Client: The target is an HdeA/HdeB family protein from Hyphomicrobiales: MPDLKALSERPNRLIARAGLVLCLLCATTAAHGAEPRLTGAGGLSCRVLDSPSKARLADGSAALQWSLGYLTGRVQSAAGERHKRFTGPDGIAAEIIAYCRAHPDRQIVDAAAEFFSP

The starting design is an 87-residue minibinder: SAVDFSGYSQEQLLRAIRDLRRAILRKNGLTEASAEDGSPDVRALLAYLRYYRDKLRENANAPAAKRRETAREVAQSLQDVAEFVAE

Computed backbone of the complex, before any changes:
Amino acid sequence: MPDLKALSERPNRLIARAGLVLCLLCATTAAHGAEPRLTGAGGLSCRVLDSPSKARLADGSAALQWSLGYLTGRVQSAAGERHKRFTGPDGIAAEIIAYCRAHPDRQIVDAAAEFFSP
Amino acid sequence: SAVDFSGYSQEQLLRAIRDLRRAILRKNGLTEASAEDGSPDVRALLAYLRYYRDKLRENANAPAAKRRETAREVAQSLQDVAEFVAE
Repeated sequence: MPDLKALSERPNRLIARAGLVLCLLCATTAAHGAEPRLTGAGGLSCRVLDSPSKARLADGSAALQWSLGYLTGRVQSAAGERHKRFTGPDGIAAEIIAYCRAHPDRQIVDAAAEFFSP
Repeated sequence: SAVDFSGYSQEQLLRAIRDLRRAILRKNGLTEASAEDGSPDVRALLAYLRYYRDKLRENANAPAAKRRETAREVAQSLQDVAEFVAE
């Protein structure tokens, strides 16, 4: 940034803002596109877990295991990120099922990510 | 499965949750001490009841609209549990 003063005083403010927006767009686009959020059971519909009896079915069981991995990985990689209290595997399962009952048209990844909502 | 929890008060829902928990334990040959030995679907069901009990308690002093929304959600969710118990 050898021309910081030039950016603040010259008619290239529009260019500098466009460059900043482009950098922000690249960062958000890369993060958005670089997160293959829906590989594996995280991409399954919440309908696979919209009741507790589905936890014994193959897709429901896979969705629960995937969700535990998602929570573990996100907690370990994002120091200080706020999240709901974890009440053990069964409690986590209950919250995912409750979410999926309320939102059957969403995905398992949405249910797992809900633990990190403010 | 024929039980309709719609219109239940918060107190009636809390009682229904306790009764369903006891019924699930009994049906599966479990006690409070052995509840964790249940199959995955039984353990998830018990945790599901605990989640809604806690949700009712957490919203006990919420505005009336929020209390009604919570009661409706809990009532609908208990249908899944009642279906399991009826089997």

Where do they meet?

Consultant: On a mostly helical patch of the target, where Pro52, Ala93, Ala94, Ile97 and Ala98 offer nonpolar surface and Arg56, Asp90, Glu95 and Arg101 offer charges. The binder engages it with its second and third helices. All structures and binding effects here are computed predictions, not measurements.

Client: What happens with glutamine in place of the binder's Arg43, valine in place of Tyr48 and tyrosine in place of Ser77?

Consultant: The calculation strongly disfavors this mutant and finds no reliable binding arrangement. In the starting design, Arg43 forms a salt bridge with target Asp90, Tyr48 rests against target Pro52, Ile97 and Ala98, and Ser77 grazes target Arg101. This mutant alone cannot apportion the blame.

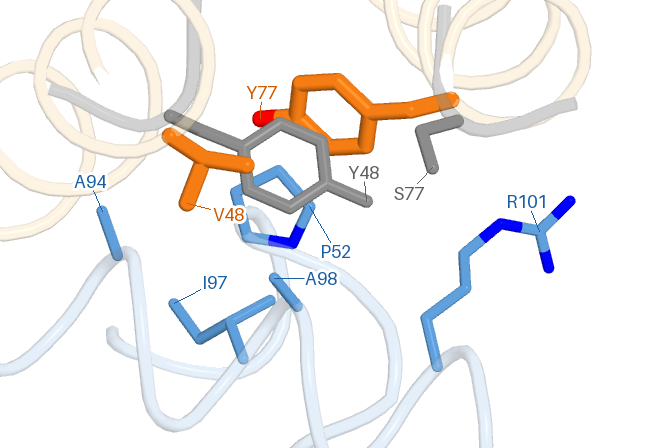
Valine at 48 and tyrosine at 77 overlaid on the starting pose, with old side chains gray, new ones orange and target residues, including Pro52, Ile97 and Arg101, blue. Each close-up shows one of several predicted models, with close polar atoms joined by dashes; the text follows the consensus of the predictions, so the two can differ.

Client: And just phenylalanine in place of Tyr48?

Consultant: That is expected to reduce affinity. The ring, on the second helix, still meets target Pro52 and Ile97, but trades Ala98 for Arg101. Only the hydroxyl is missing, so it may help position the ring.

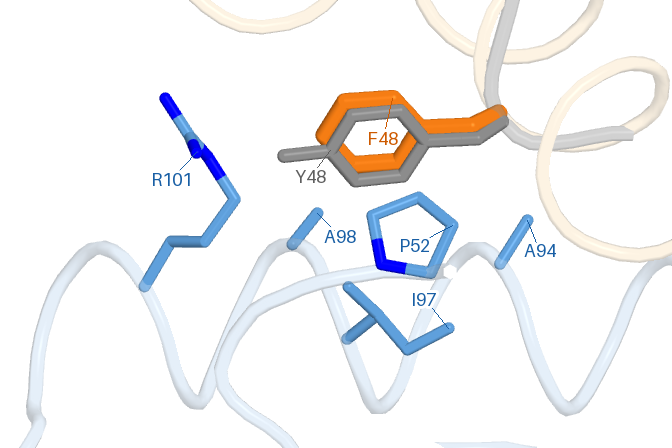
Phenylalanine in place of Tyr48, with target Pro52, Ile97, Ala98 and Arg101.

Client: Histidine in place of Tyr51?

Consultant: Predicted affinity is about the same, so tyrosine stays. The smaller ring keeps target Ala98 but lets go of Glu95, and the salt bridge from binder Asp41 to target Arg56 also disappears. Neither lost contact seems decisive.

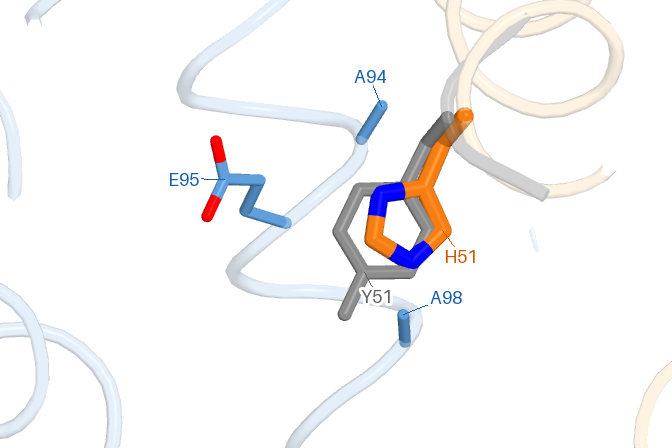
Histidine in place of Tyr51, with target Ala94, Glu95 and Ala98.

Client: What about alanine in place of Val3, tryptophan in place of Tyr48 and aspartate in place of Pro63?

Consultant: Together they are predicted to destabilize the complex greatly, leaving its geometry uncertain. Val3 and Pro63 lie in loops without lasting target contact. Tryptophan may be too bulky for the tyrosine's site, but the loop changes could also disturb the binder's fold.

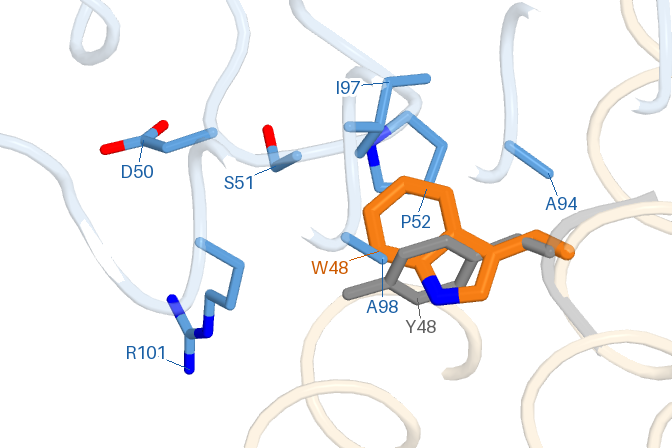
Tryptophan in place of Tyr48, with target Pro52, Ile97, Ala98 and Arg101.

Client: Methionine in place of Ala47?

Consultant: The modelled interaction gets much weaker, and the binder cannot be placed with confidence. Ala47, on the second helix, sits against target Asp90, where a longer side chain probably lacks room.

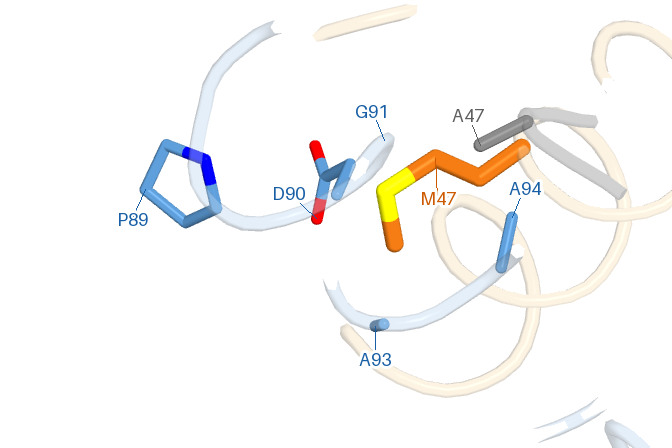
Methionine in place of Ala47, overlaid on the starting pose near target Asp90, Gly91 and Ala94.

Client: And methionine in place of the binder's Tyr52?

Consultant: The calculation is essentially indifferent, and the change is not kept. Tyrosine only brushes target Ala98, and methionine makes no lasting contact, while binder Asp41 gains one with target Ser53. This position appears peripheral.

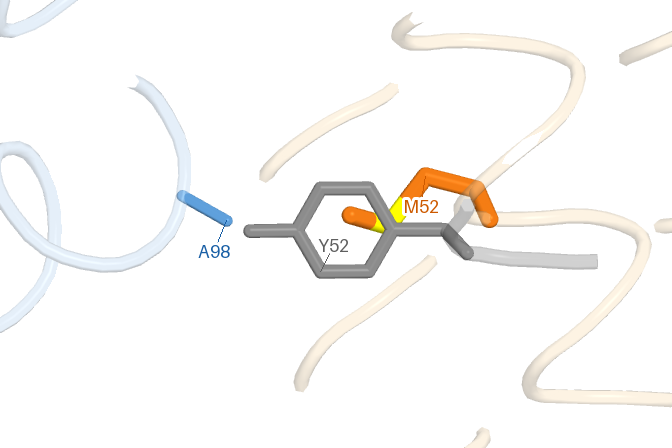
Methionine in place of Tyr52, with target Ala98.

Client: How does asparagine in place of Ala47 fare?

Consultant: It is strongly disfavored by the calculation, with no dependable docking. A polar amide fares as poorly as nonpolar methionine, which suggests that size is the trouble beside target Asp90.

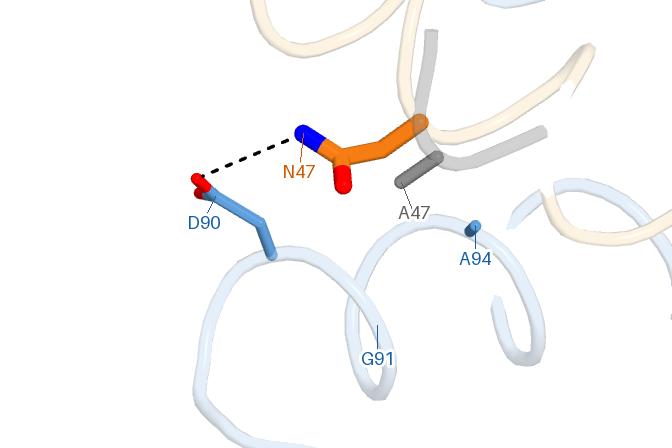
Asparagine in place of Ala47, with target Asp90, Gly91 and Ala94.

Client: Glutamine in place of Arg43, by itself?

Consultant: That is expected to reduce affinity sharply, and no convincing complex emerges. Glutamine is shorter and neutral, so it cannot reproduce the salt bridge to target Asp90. This change could suffice to explain the first mutant, though that does not clear the other two.

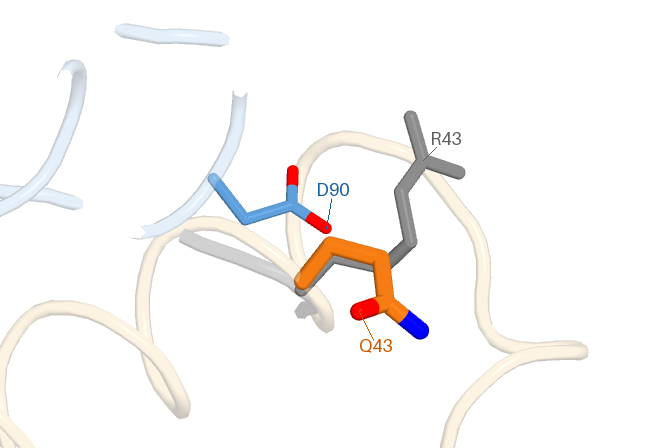
Glutamine in place of Arg43, overlaid on the starting pose beside target Asp90.

Client: Tyrosine in place of Ala47?

Consultant: It is predicted to destabilize the complex severely, leaving the binder's position unresolved. A large ring replacing the methyl against target Asp90 fits the same inference of too little space.

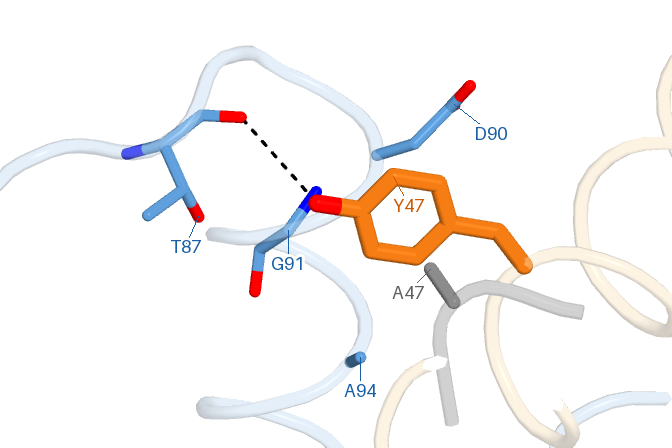
Tyrosine in place of Ala47, with target Thr87, Asp90, Gly91 and Ala94.

Client: Leucine in place of Tyr48?

Consultant: The modelled interaction gets far weaker, with no trustworthy arrangement. Hydrophobicity alone seems insufficient: covering target Pro52, Ile97 and Ala98 probably takes the reach and flat face of tyrosine, which phenylalanine partly mimics.

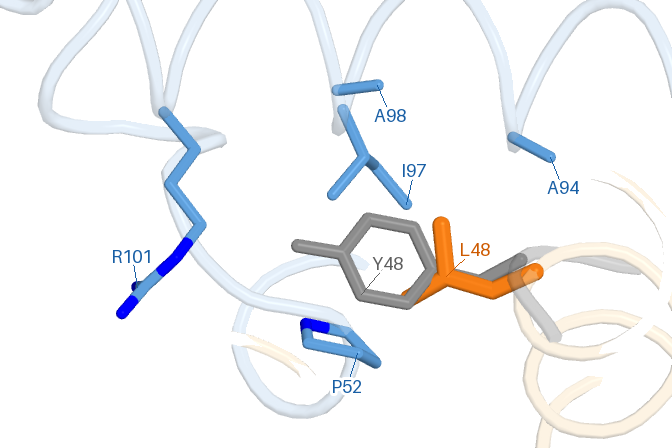
Leucine in place of Tyr48, with target Pro52, Ile97 and Ala98.

Client: Serine in place of Asp41?

Consultant: This is expected to enhance affinity, and the mutant becomes the working design. Aspartate, on the second helix, lies against target Arg56 and forms a salt bridge, whereas serine hardly reaches it. The contacts do not explain the gain, but that bridge appears dispensable.

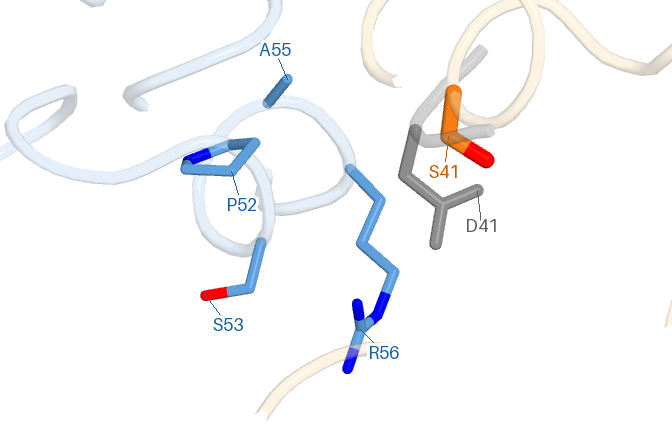
Serine in place of Asp41, with target Pro52, Ser53 and Arg56.

Client: From there, what about aspartate in place of Ser41, aspartate in place of Glu73 and glutamate in place of Gln76?

Consultant: The set is disfavored by the calculation, so the working design stands. Asp41 regains its bridge to target Arg56. On the third helix, Asp73 and Glu76 both form salt bridges with target Arg101, replacing a glancing contact and a backbone hydrogen bond, respectively. Extra ion pairs need not help, perhaps because charged groups give up water to form them, though losing Ser41 might alone account for the result.

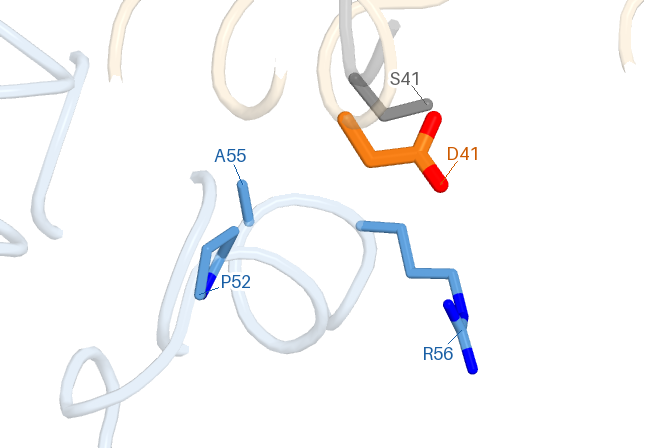
Aspartate in place of Ser41, with target Pro52, Ala55 and Arg56.

Client: Arginine in place of Asp54?

Consultant: The modelled interaction gets weaker. Aspartate, on the second helix, has no steady partner on the target, and arginine only skims target Glu95. The charges are complementary, so this contact leaves the loss unexplained.

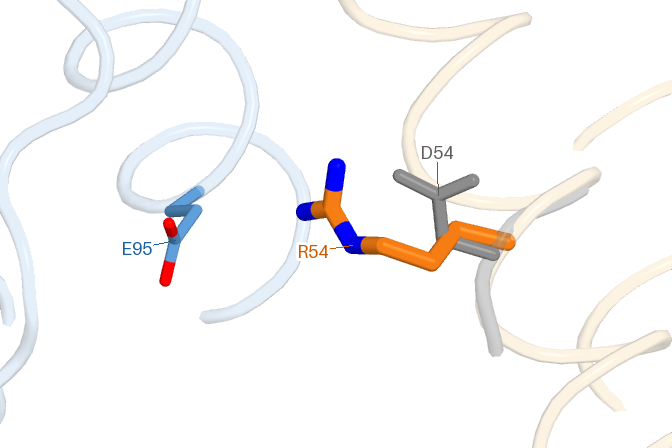
Arginine in place of Asp54, with target Glu95.

Client: Methionine in place of Tyr48, tryptophan in place of Ser77 and glutamine in place of Asp80?

Consultant: They are expected to reduce affinity greatly, and no binding mode is credible. In the working design, Tyr48 covers target Pro52, Ala94, Ile97 and Ala98, while Ser77 leans on target Arg101 and Asp80 pairs with its charge. Losing the ring, adding bulk or removing the charge could each contribute.

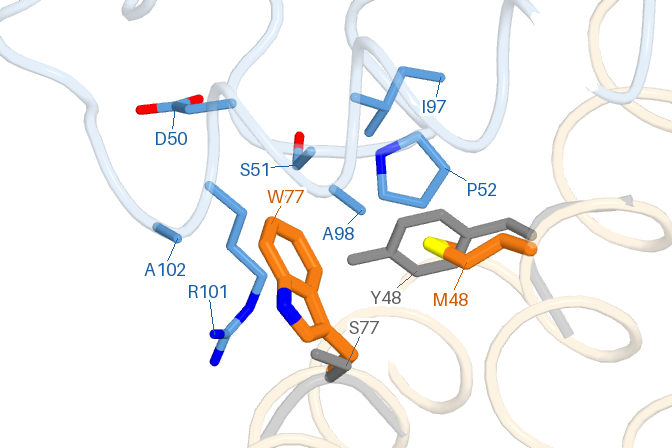
Methionine at 48 and tryptophan at 77, overlaid on the working design's pose near target Pro52, Ile97 and Arg101.

Client: Aspartate in place of Ser41, leucine in place of Ala44 and arginine in place of Asp54?

Consultant: This mutant is strongly favored by the calculation and becomes the working design. Where alanine only grazes target Asp90 and Ala94, Leu44 nestles against Ala93, Ala94 and Ile97. Arg54 now forms a salt bridge with target Glu95, while Asp41, like serine, scarcely meets Arg56. Binder Arg43 loses its packing against target Asp90 but keeps the bridge. Burying more nonpolar surface plausibly helps, but leucine never appears alone, so the credit belongs to the combination.

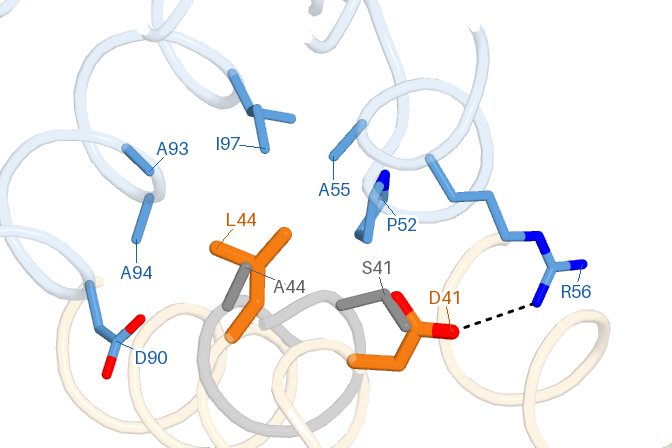
Leucine at 44 and aspartate at 41, with target Arg56, Ala93, Ala94 and Ile97.

Client: Histidine in place of Arg43, glutamine in place of Tyr48 and histidine in place of Arg54?

Consultant: These are predicted to destabilize the complex heavily, with no reliable placement. Histidine, short and mostly neutral, is unlikely to sustain the bridges to target Asp90 and Glu95, and glutamine lacks a ring for the patch around Ile97. Their individual effects cannot be separated.

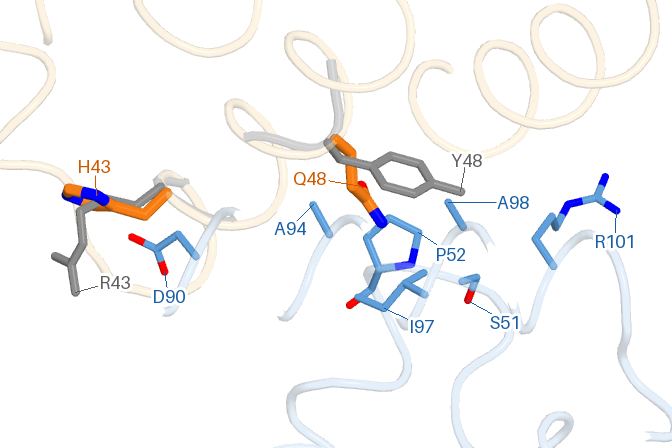
Glutamine at 48 and histidine at 43, overlaid on the working design's pose near target Pro52, Asp90 and Ile97.

Client: Which design comes out best overall?

Consultant: The one with leucine in place of Ala44 and arginine in place of Asp54, with position 41 back at its original aspartate. It is expected to bind far more strongly than the start, through a confidently modelled interface: SAVDFSGYSQEQLLRAIRDLRRAILRKNGLTEASAEDGSPDVRLLLAYLRYYRRKLRENANAPAAKRRETAREVAQSLQDVAEFVAE

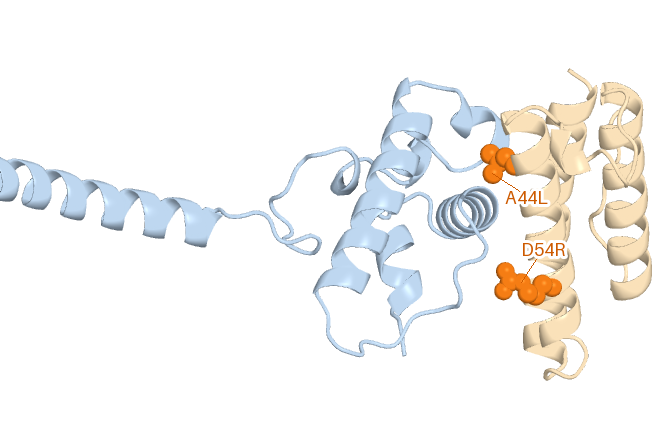
The final complex, with the target pale blue, the binder pale orange and the side chains differing from the start as orange spheres.

Client: So what does this target want from a binder?

Consultant: The predictions favor a helix with a nonpolar center and positive ends. Binder Tyr48 covers target Pro52, Ala94, Ile97 and Ala98, supported by Leu44 and Leu45, while Arg43 pairs with target Asp90. Arg54 pairs with target Glu95, but is favored only alongside Leu44 and Asp41. Position 47 does best as small alanine, whereas 51 tolerates histidine and 52 methionine.

Beyond that helix, binder Gln76 and Asp80 hold target Arg101, Phe84 lies against target Ser53 and Arg56, and Glu87 bridges to that same Arg56, although no mutant isolates their contributions. The predictions argue against enlarging Ala47, replacing Tyr48, neutralizing Arg43 or assuming that another salt bridge must help.